A glycine lies midway along a helix of the target, a NodB homology domain-containing protein. Having no side chain, it leaves a low spot among bulky tyrosine, leucine and arginine neighbours, and this is the surface that a helical minibinder of 72 residues faces.

Target sequence: MDLILTFHSLDTSGSVVSYNPDEFRQVVEGLLEEGVALVGLDEMLREEGTSGQPRALLTFDDGFSSVHEHALPLLAELGVPALLYVVTGWVGRTNRWPTQGAEAPELDLMDWSQLRELQAAGFELGSHTVEHPHLADLTEEELERELANSKRQLEDELQQGVRHFSYPYGTYKSSTTEAVRKHYGTATTTDMRWLEANDDPLLLPRVDAYYLREPRRWAPIFGARTRTYLKGRAALRNVASHLRR

Starting binder sequence: SRRRLRRLFERAVRILDRLFEADPDDDDNEELIAEFEAVMAEIRASEDLDEEFARLYAAIEVTFEFAMARAQ

Predicted structure:
Amino acid sequence: MDLILTFHSLDTSGSVVSYNPDEFRQVVEGLLEEGVALVGLDEMLREEGTSGQPRALLTFDDGFSSVHEHALPLLAELGVPALLYVVTGWVGRTNRWPTQGAEAPELDLMDWSQLRELQAAGFELGSHTVEHPHLADLTEEELERELANSKRQLEDELQQGVRHFSYPYGTYKSSTTEAVRKHYGTATTTDMRWLEANDDPLLLPRVDAYYLREPRRWAPIFGARTRTYLKGRAALRNVASHLRR
Amino acid sequence: SRRRLRRLFERAVRILDRLFEADPDDDDNEELIAEFEAVMAEIRASEDLDEEFARLYAAIEVTFEFAMARAQ
């Protein structure tokens, strides 16, 4: 049974993009204690190599410098992989890109030096576009620029191929996914559920750690109670979305 | 009305979010639980409750049960 987790910033502000750093440690150590293998995305998508052992992938959106501060030391010490999605036009700046909602605090993003330190420590880096737009709102030409330019910038700065992508805000349409496939081997979404063997590699589901705040409460994360809880939270999110229409 | 039913669901969702964030020992939790139960009873009695809203109601109930499990 496989799970992809989403984090953004690791800080104590309590914001919608924040997860407490001490609780992050508890999640990581708790997963290891319950016998969950922490793996990279390419390993997670291969069917061979696991004999029913549960697996998790840690993912981080946007490139917040707090991940360098709080996740890098821990994950390097433990020797576990992670995947971070970079908003390439905002590296070394803040999260104040044009589509950013006012409710999110202004937070620093890593510069390229810090991103290379993550890479050297075992993080894999993926694309989160250049400008973090809603991709479904873009023209074909704008979409192509976002996908191609972010890939190129990452590959130039990291001197390594970039295969992994994540849709900003989880918004896309079928033409979006067709364009992403031309540039990337995988793409993660905000579809809140467990990963299944036949999932489209360009539409991979993730669970935001926001729903797993107070991780002692939800341990074991792969247990039946937490799985049922997360189904309930996904349904609740659908209620909220339906009610807003 | 359907608009009134929607507002009741929105209120139930907000209470549930607060319960998930609250300290399990907070004295105010009993008031939140009572309010949630009253809202859910009003939803259950609504003449506008169709099959789709009934599914949403059941999802909220399951989530509430897990919120209460943290108090044990």
């Amino acid at each position: 049974m496989d799970l992809i987790l989403t984090f953004h910033s690791l800080d104590t502000s309590g914001s919608v993009v924040s997860y407490n750093p001490d609780e992050f440690r508890q999640v990581v150590e708790g997963l290891l204690e319950e016998g969950v293998a922490l793996v990279g995305l390419d390993e997670m998508l291969r069917e061979e190599g696991t004999s029913g052992q549960p697996r998790a992938l840690l993912t981080f959106d946007d490139g917040f410098s707090s991940v360098h501060e709080h996740a890098l030391p821990l994950l390097a010490e433990l020797g576990v992989p992670a995947l971070l999605y970079v908003v390439t036009g905002w590296v070394g700046r803040t999260n104040r890109w044009p589509t950013q909602g006012a409710e999110a605090p202004e937070l620093d993003l890593m510069d390229w030096s810090q991103l290379r330190e993550l890479q050297a420590a075992g993080f894999e880096l993926g694309s989160h576009t250049v400008e973090h737009p809603h991709l479904a709102d873009l023209t074909e030409e704008e979409l192509e620029r976002e996908l191609a330019n972010s890939k190129r910038q990452l590959e130039d700065e990291l001197q390594q191929g970039v295969r992994h992508f994540s849709y900003p805000y989880g918004t896309y349409k079928s033409s979006t996914t067709e364009a992403v496939r031309k540039h990337y081997g995988t793409a993660t979404t905000t579809d809140m559920r467990w990963l299944e063997a036949n999932d489209d590699p360009l539409l991979l589901p993730r669970v935001d750690a926001y729903y797993l705040r107070e991780p002692r409460r939800w341990a074991p994360i792969f247990g039946a109670r937490t799985r049922t809880y997360l189904k309930g939270r996904a349904a609740l999110r659908n209620v909220a979305s339906h009610l807003r229409r | 009305s359907r608009r009134r039913l929607r507002r009741l669901f929105e209120r139930a969702v907000r209470i549930l979010d607060r319960l998930f964030e609250a300290d399990p020992d907070d004295d105010d939790n009993e008031e939140l639980i009572a309010e949630f139960e009253a809202v859910m009873a009003e939803i259950r009695a609504s003449e506008d409750l169709d099959e789709e809203f009934a599914r949403l109601y059941a999802a909220i109930e399951v989530t509430f049960e897990f919120a209460m499990a943290r108090a044990q």

Every structure and binding effect here is computed, not measured. The glycine is G232, and all residues numbered above 200 belong to the target. Each round makes one mutation in the parent, meaning the best binder so far.

## Round 1: F66N

F66, in binder helix 3, rests against target W218, R225, T228 and Y229. Carrying F66N, the binder is predicted to bind like the parent. Asparagine only grazes G232, but binder F20 gains G232 and L236, and E21 forms a salt bridge with R233, which may offset the lost ring. The parent stays, as it does after any tie.

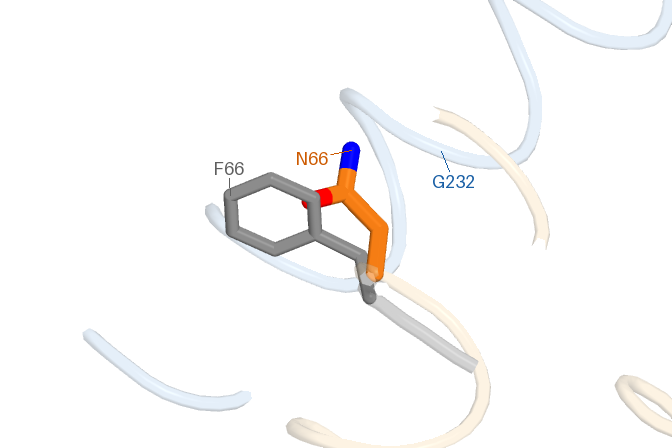
F66N near target G232, with the old binder laid onto the new pose, the old side chain gray, the new one orange and target residues blue. In every panel, a dashed line is a polar contact in that particular model; a bond that most other predictions lack is treated as absent in the text.

## Round 2: F20V

F20, in binder helix 1, touches target R217, W218, Y229 and R233. In the modelled complex, F20V is an affinity-reducing change. No reliable pose emerges, but valine is plausibly too short to cover the same surface.

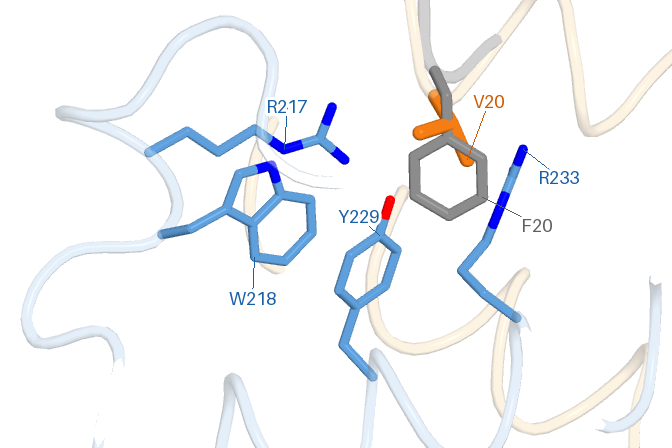
F20V laid onto the parent's pose, with target R217, W218, Y229 and R233.

## Round 3: E52L

Consider E52L, which removes a hydrogen bond from helix 3 to target H242. Predicted affinity falls relative to the parent. The variant cannot be placed with confidence, so the lost bond is only a possible cause.

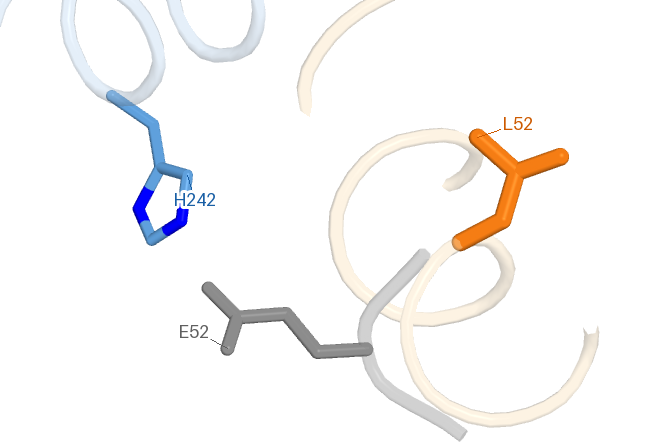
E52L laid onto the parent's pose, beside target H242.

## Round 4: F20I

F20I puts isoleucine in place of the ring lying against target R217, W218, Y229 and R233. The predicted change in binding is a decrease. The pose is uncertain, but together with valine this suggests that a branched hydrophobic side chain cannot stand in for a flat ring here.

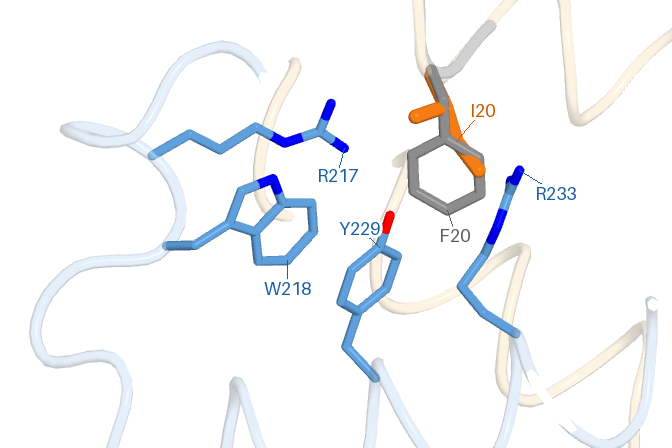
F20I on the parent's pose, among target R217, W218, Y229 and R233.

## Round 5: F66R

F66R brings a positive charge to the position touching target W218, R225, T228 and Y229. With this mutation, the binder is expected to bind worse than the parent. There is no dependable pose to inspect, though repulsion from target R225 and K231 could explain why arginine fares worse than asparagine.

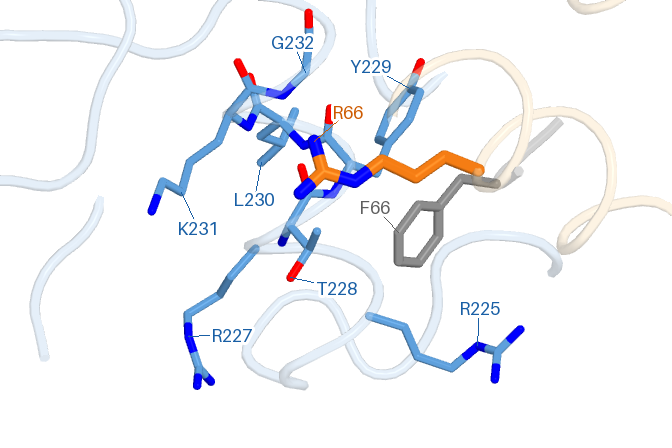
F66R on the parent's pose, with target residues including R225, T228, Y229 and K231.

## Round 6: F66S

F66S trades the same ring, and its contacts with W218, R225, T228 and Y229, for a small hydroxyl-bearing side chain. For the computed complex, the change is affinity-neutral. Serine hydrogen-bonds to the backbone of target T228, while binder F20, E21 and I60 pick up L236, R233 and V239, respectively. Other contacts again seem to compensate.

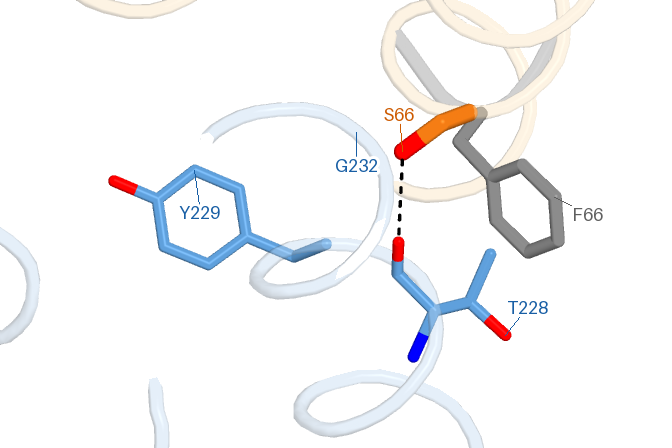
F66S with target T228, Y229 and G232, the old binder laid onto the new pose.

## Round 7: L56I

Take L56I, at a helix 3 leucine that leans on target V239. Relative to the parent, predicted affinity is raised. The binder shifts, and isoleucine meets H242 and L243. F20 gains G232 and L236, and E21 makes a backbone hydrogen bond with R217, while R6 and E10 stop packing against L243 and F66 leaves W218.

Isoleucine branches closer to the backbone than leucine, and that difference may seat the whole binder better. L56I is carried forward in the new parent.

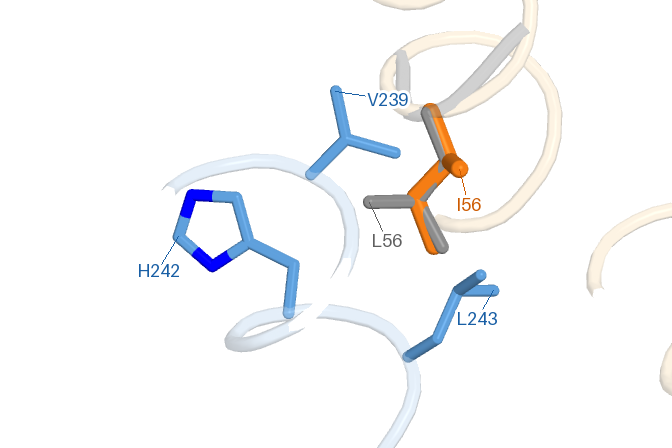
L56I with target V239, H242 and L243, the old binder laid onto the new pose.

## Round 8: T63M

Binder T63 sits against target A235 and L236. For T63M, the computed effect on binding is a decrease. Methionine reaches Y229, G232, R233 and L236, but the pose moves: F20 loses G232 and L236, and L16 loses L236. The longer side chain appears to compete for surface that helix 1 already covers.

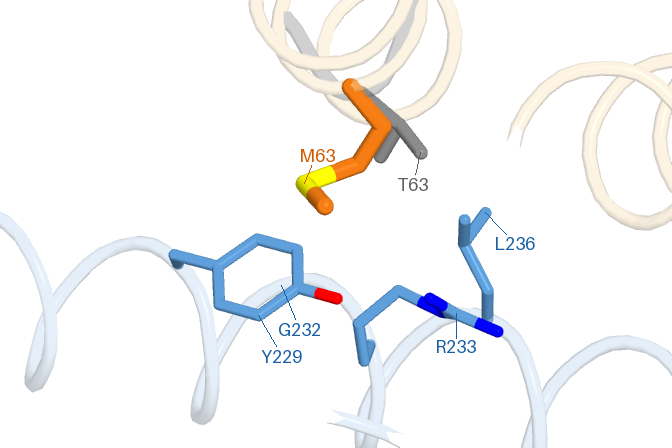
T63M with target Y229, G232, R233 and L236, the old binder laid onto the new pose.

## Round 9: F20W

In this parent, F20 nestles among target Y229, G232, R233 and L236. Carrying F20W, the binder is predicted to bind far worse. No trustworthy pose results; the low spot over the glycine may be too small for tryptophan's double ring.

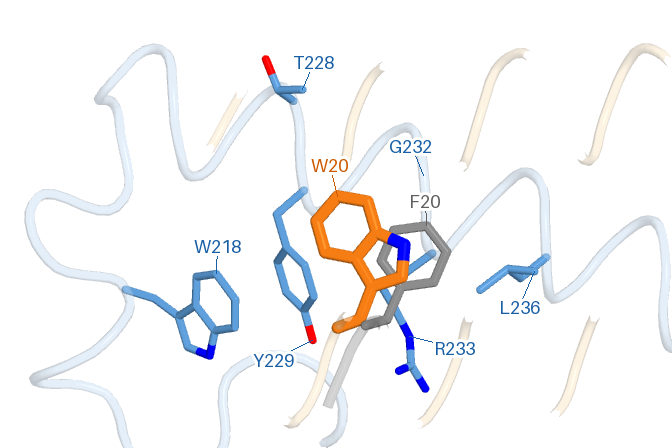
F20W with target W218, T228, Y229, G232, R233 and L236.

## Round 10: A59L

A59, in helix 3, just brushes target V239. In the modelled complex, A59L sharply reduces affinity. Leucine contacts A235 and the binder shifts, gaining some packing but losing F9 against L243, F20 against G232 and the hydrogen bond from R6 to L243. Added bulk probably wedges the helices out of their earlier fit.

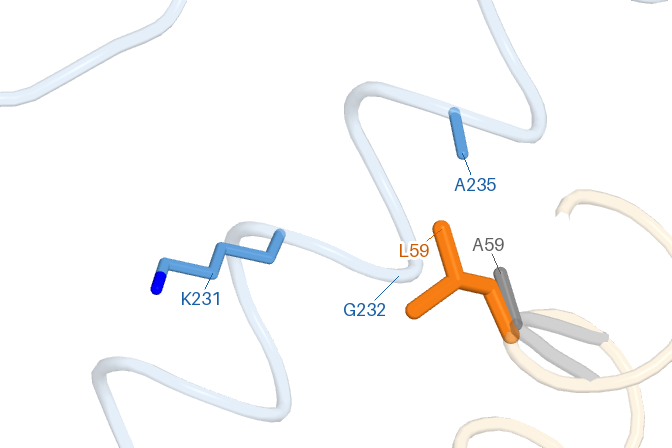
A59L with target K231, G232 and A235, the old binder laid onto the new pose.

## Round 11: R6Y

Consider R6Y, at the helix 1 arginine that hydrogen-bonds to the backbone of target L243. Expected affinity is neither raised nor lowered. Tyrosine lies against L243, and binder R70 gains contact with W218, so packing seems to substitute for the bond. The parent keeps R6.

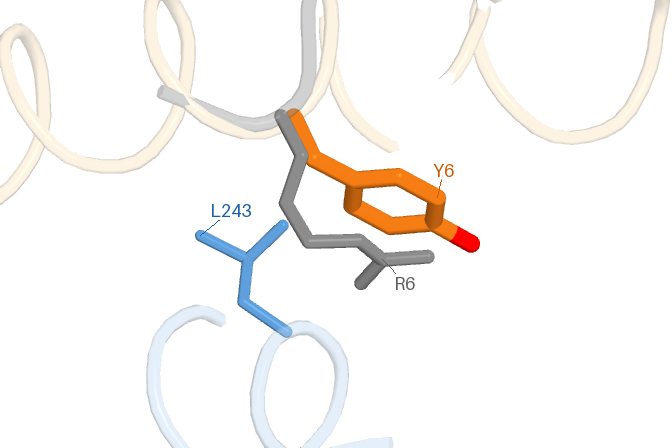
R6Y beside target L243.

## Round 12: F20Q

F20Q places a polar amide where the ring meets target Y229, G232, R233 and L236. The predicted change in binding is a decrease. Glutamine touches G232 and R233 and hydrogen-bonds to their backbone, and binder E21 engages Y229. These gains probably fail to repay the lost hydrophobic cover and the cost of pulling an amide out of water.

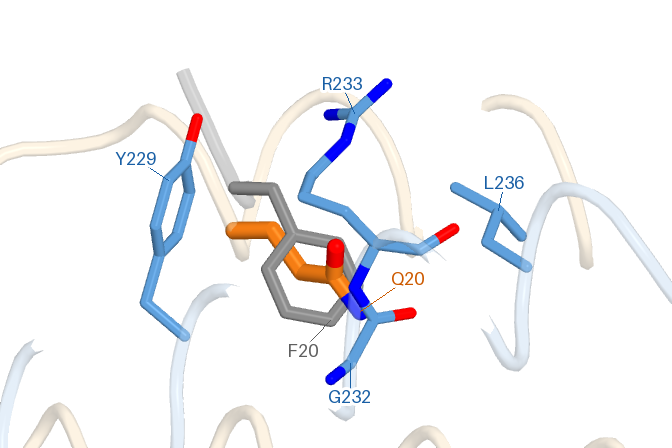
F20Q among target Y229, G232, R233 and L236.

## Round 13: F66E

Binder F66 now lies against target K231 and G232. With F66E, the binder is expected to bind far worse than the parent, and its placement is uncertain. Glutamate might look suited to a neighbouring lysine, yet both charges have now fared poorly here, albeit in different parents. Partly burying a charge may be the shared cost.

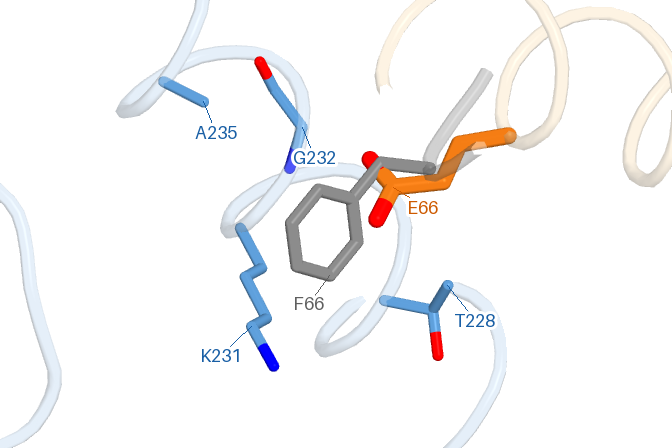
F66E with target T228, K231, G232 and A235.

## Round 14: R6A

R6A trims away the side chain that bonds to the backbone of target L243. For the computed complex, this is an affinity-reducing change. Alanine makes no lasting target contact; elsewhere, binder E52 bonds to H242 and R70 comes near the like-charged R225. Given the result with tyrosine, position 6 seems to need enough length to reach L243.

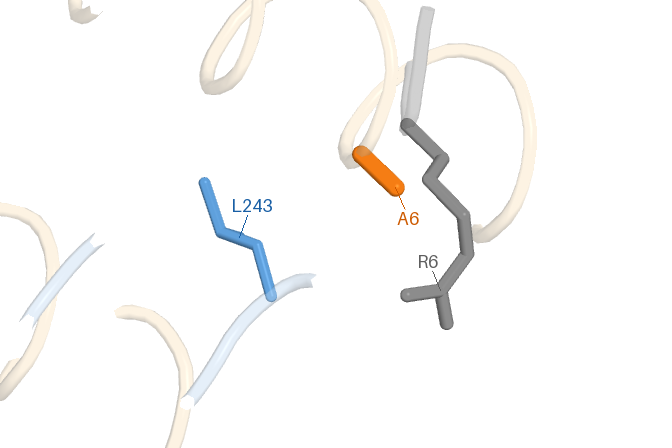
R6A beside target L243.

## Round 15: R70L

Take R70L, at a helix 3 arginine that touches target Y229 and sits close to the positive charge of R217. Relative to the parent, predicted affinity is greatly raised. Leucine settles against R225, T228 and Y229, with a backbone hydrogen bond to R225, and binder E21 gains a hydrogen bond to Y229.

The mutation likely both relieves repulsion and improves nonpolar packing, since even a target arginine offers a hydrocarbon stem to lean on. R70L joins L56I in the parent.

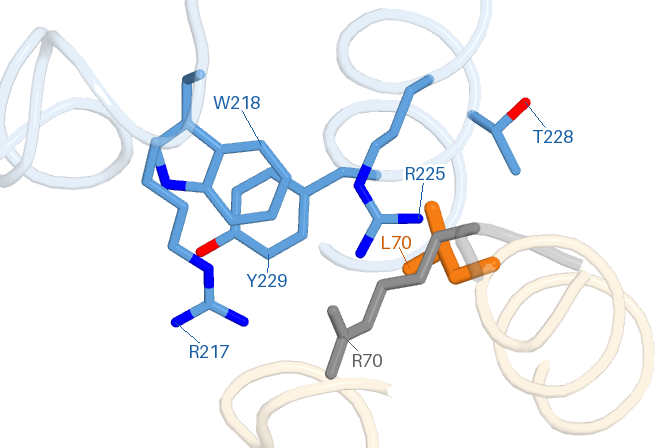
R70L with target R217, W218, R225, T228 and Y229.

## Round 16: D17Y

Binder D17 forms a salt bridge with target R233. For D17Y, the computed change in binding is essentially none. Tyrosine rests on L236 while binder V13 loses that contact, apparently an even exchange overall. The parent keeps D17.

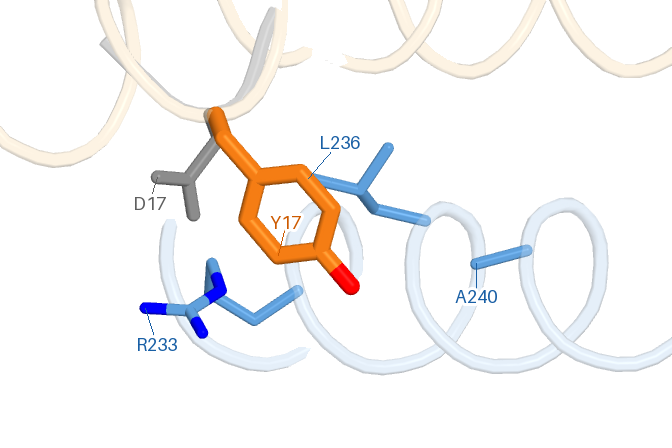
D17Y with target R233, L236 and A240.

## Round 17: F20A

F20A leaves only a methyl group where the ring contacts target Y229, G232, R233 and L236. Carrying it, the binder is predicted to bind far worse than the parent. No convincing pose is found, but alanine presumably leaves the space over G232 empty.

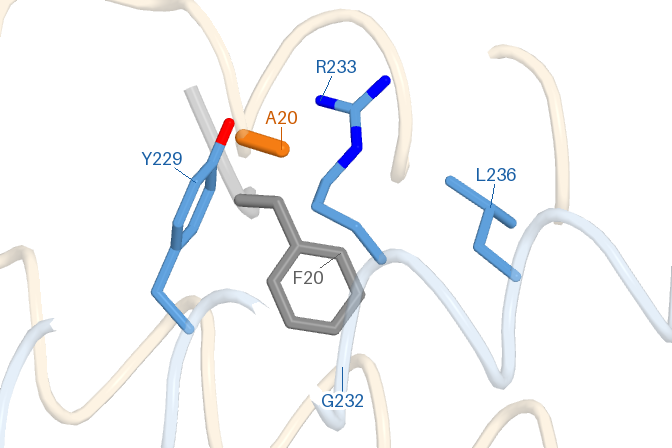
F20A among target Y229, G232, R233 and L236.

## Round 18: P24Q

P24, in a binder loop, makes only glancing contact with target R225. In the modelled complex, P24Q is affinity-neutral. Glutamine likewise skims R225, and binder E21 loses its hydrogen bond to Y229. The position seems too peripheral to matter much, and the mutation is not kept.

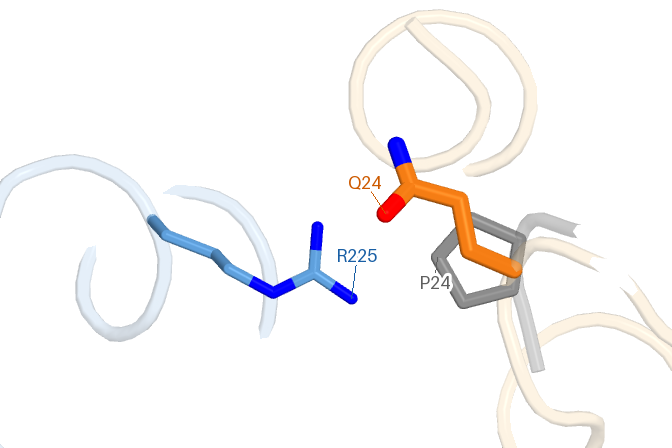
P24Q near target R225.

## The resulting design

The best design is L56I+R70L, predicted to bind far better than the start through a confidently modelled interface.

Final binder sequence: SRRRLRRLFERAVRILDRLFEADPDDDDNEELIAEFEAVMAEIRASEDLDEEFARIYAAIEVTFEFAMALAQ

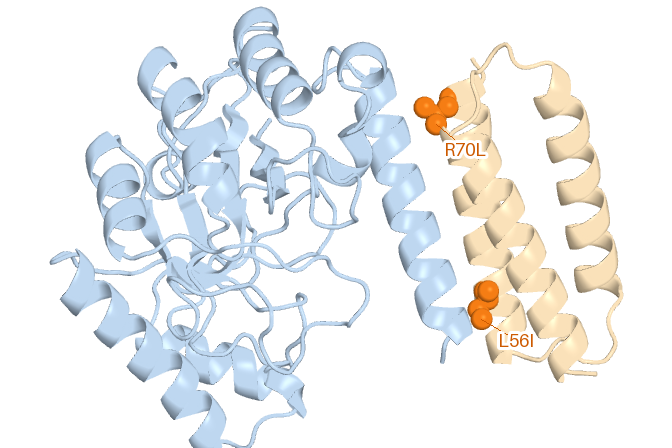
The whole final complex, with the target pale blue, the binder pale orange and the side chains of L56I+R70L as orange spheres.

## What this target wants

The predictions favor phenylalanine at binder position 20, covering target G232 between Y229, R233 and L236. Smaller, branched, polar and larger replacements all fare worse. On either side, they favor leucine over arginine at 70, against R225, T228 and Y229, and isoleucine over leucine at 56, against H242 and L243. Binder F9, V13, L16, I60 and T63 complete the packing along target L236, V239 and L243.

Around this core, binder D17 and E21 pair with target R233, although tyrosine does as well at 17. Position 6 suits a side chain long enough to reach L243, and glutamate is preferred to leucine at 52 for reasons the final contacts do not explain. Position 66 accepts small, neutral polar residues, at least in the starting binder. The predictions argue against either charge at 66, a positive charge at 70 beside the target's arginines, and extra bulk at 59 or 63, which appears to pull F20 away from the glycine.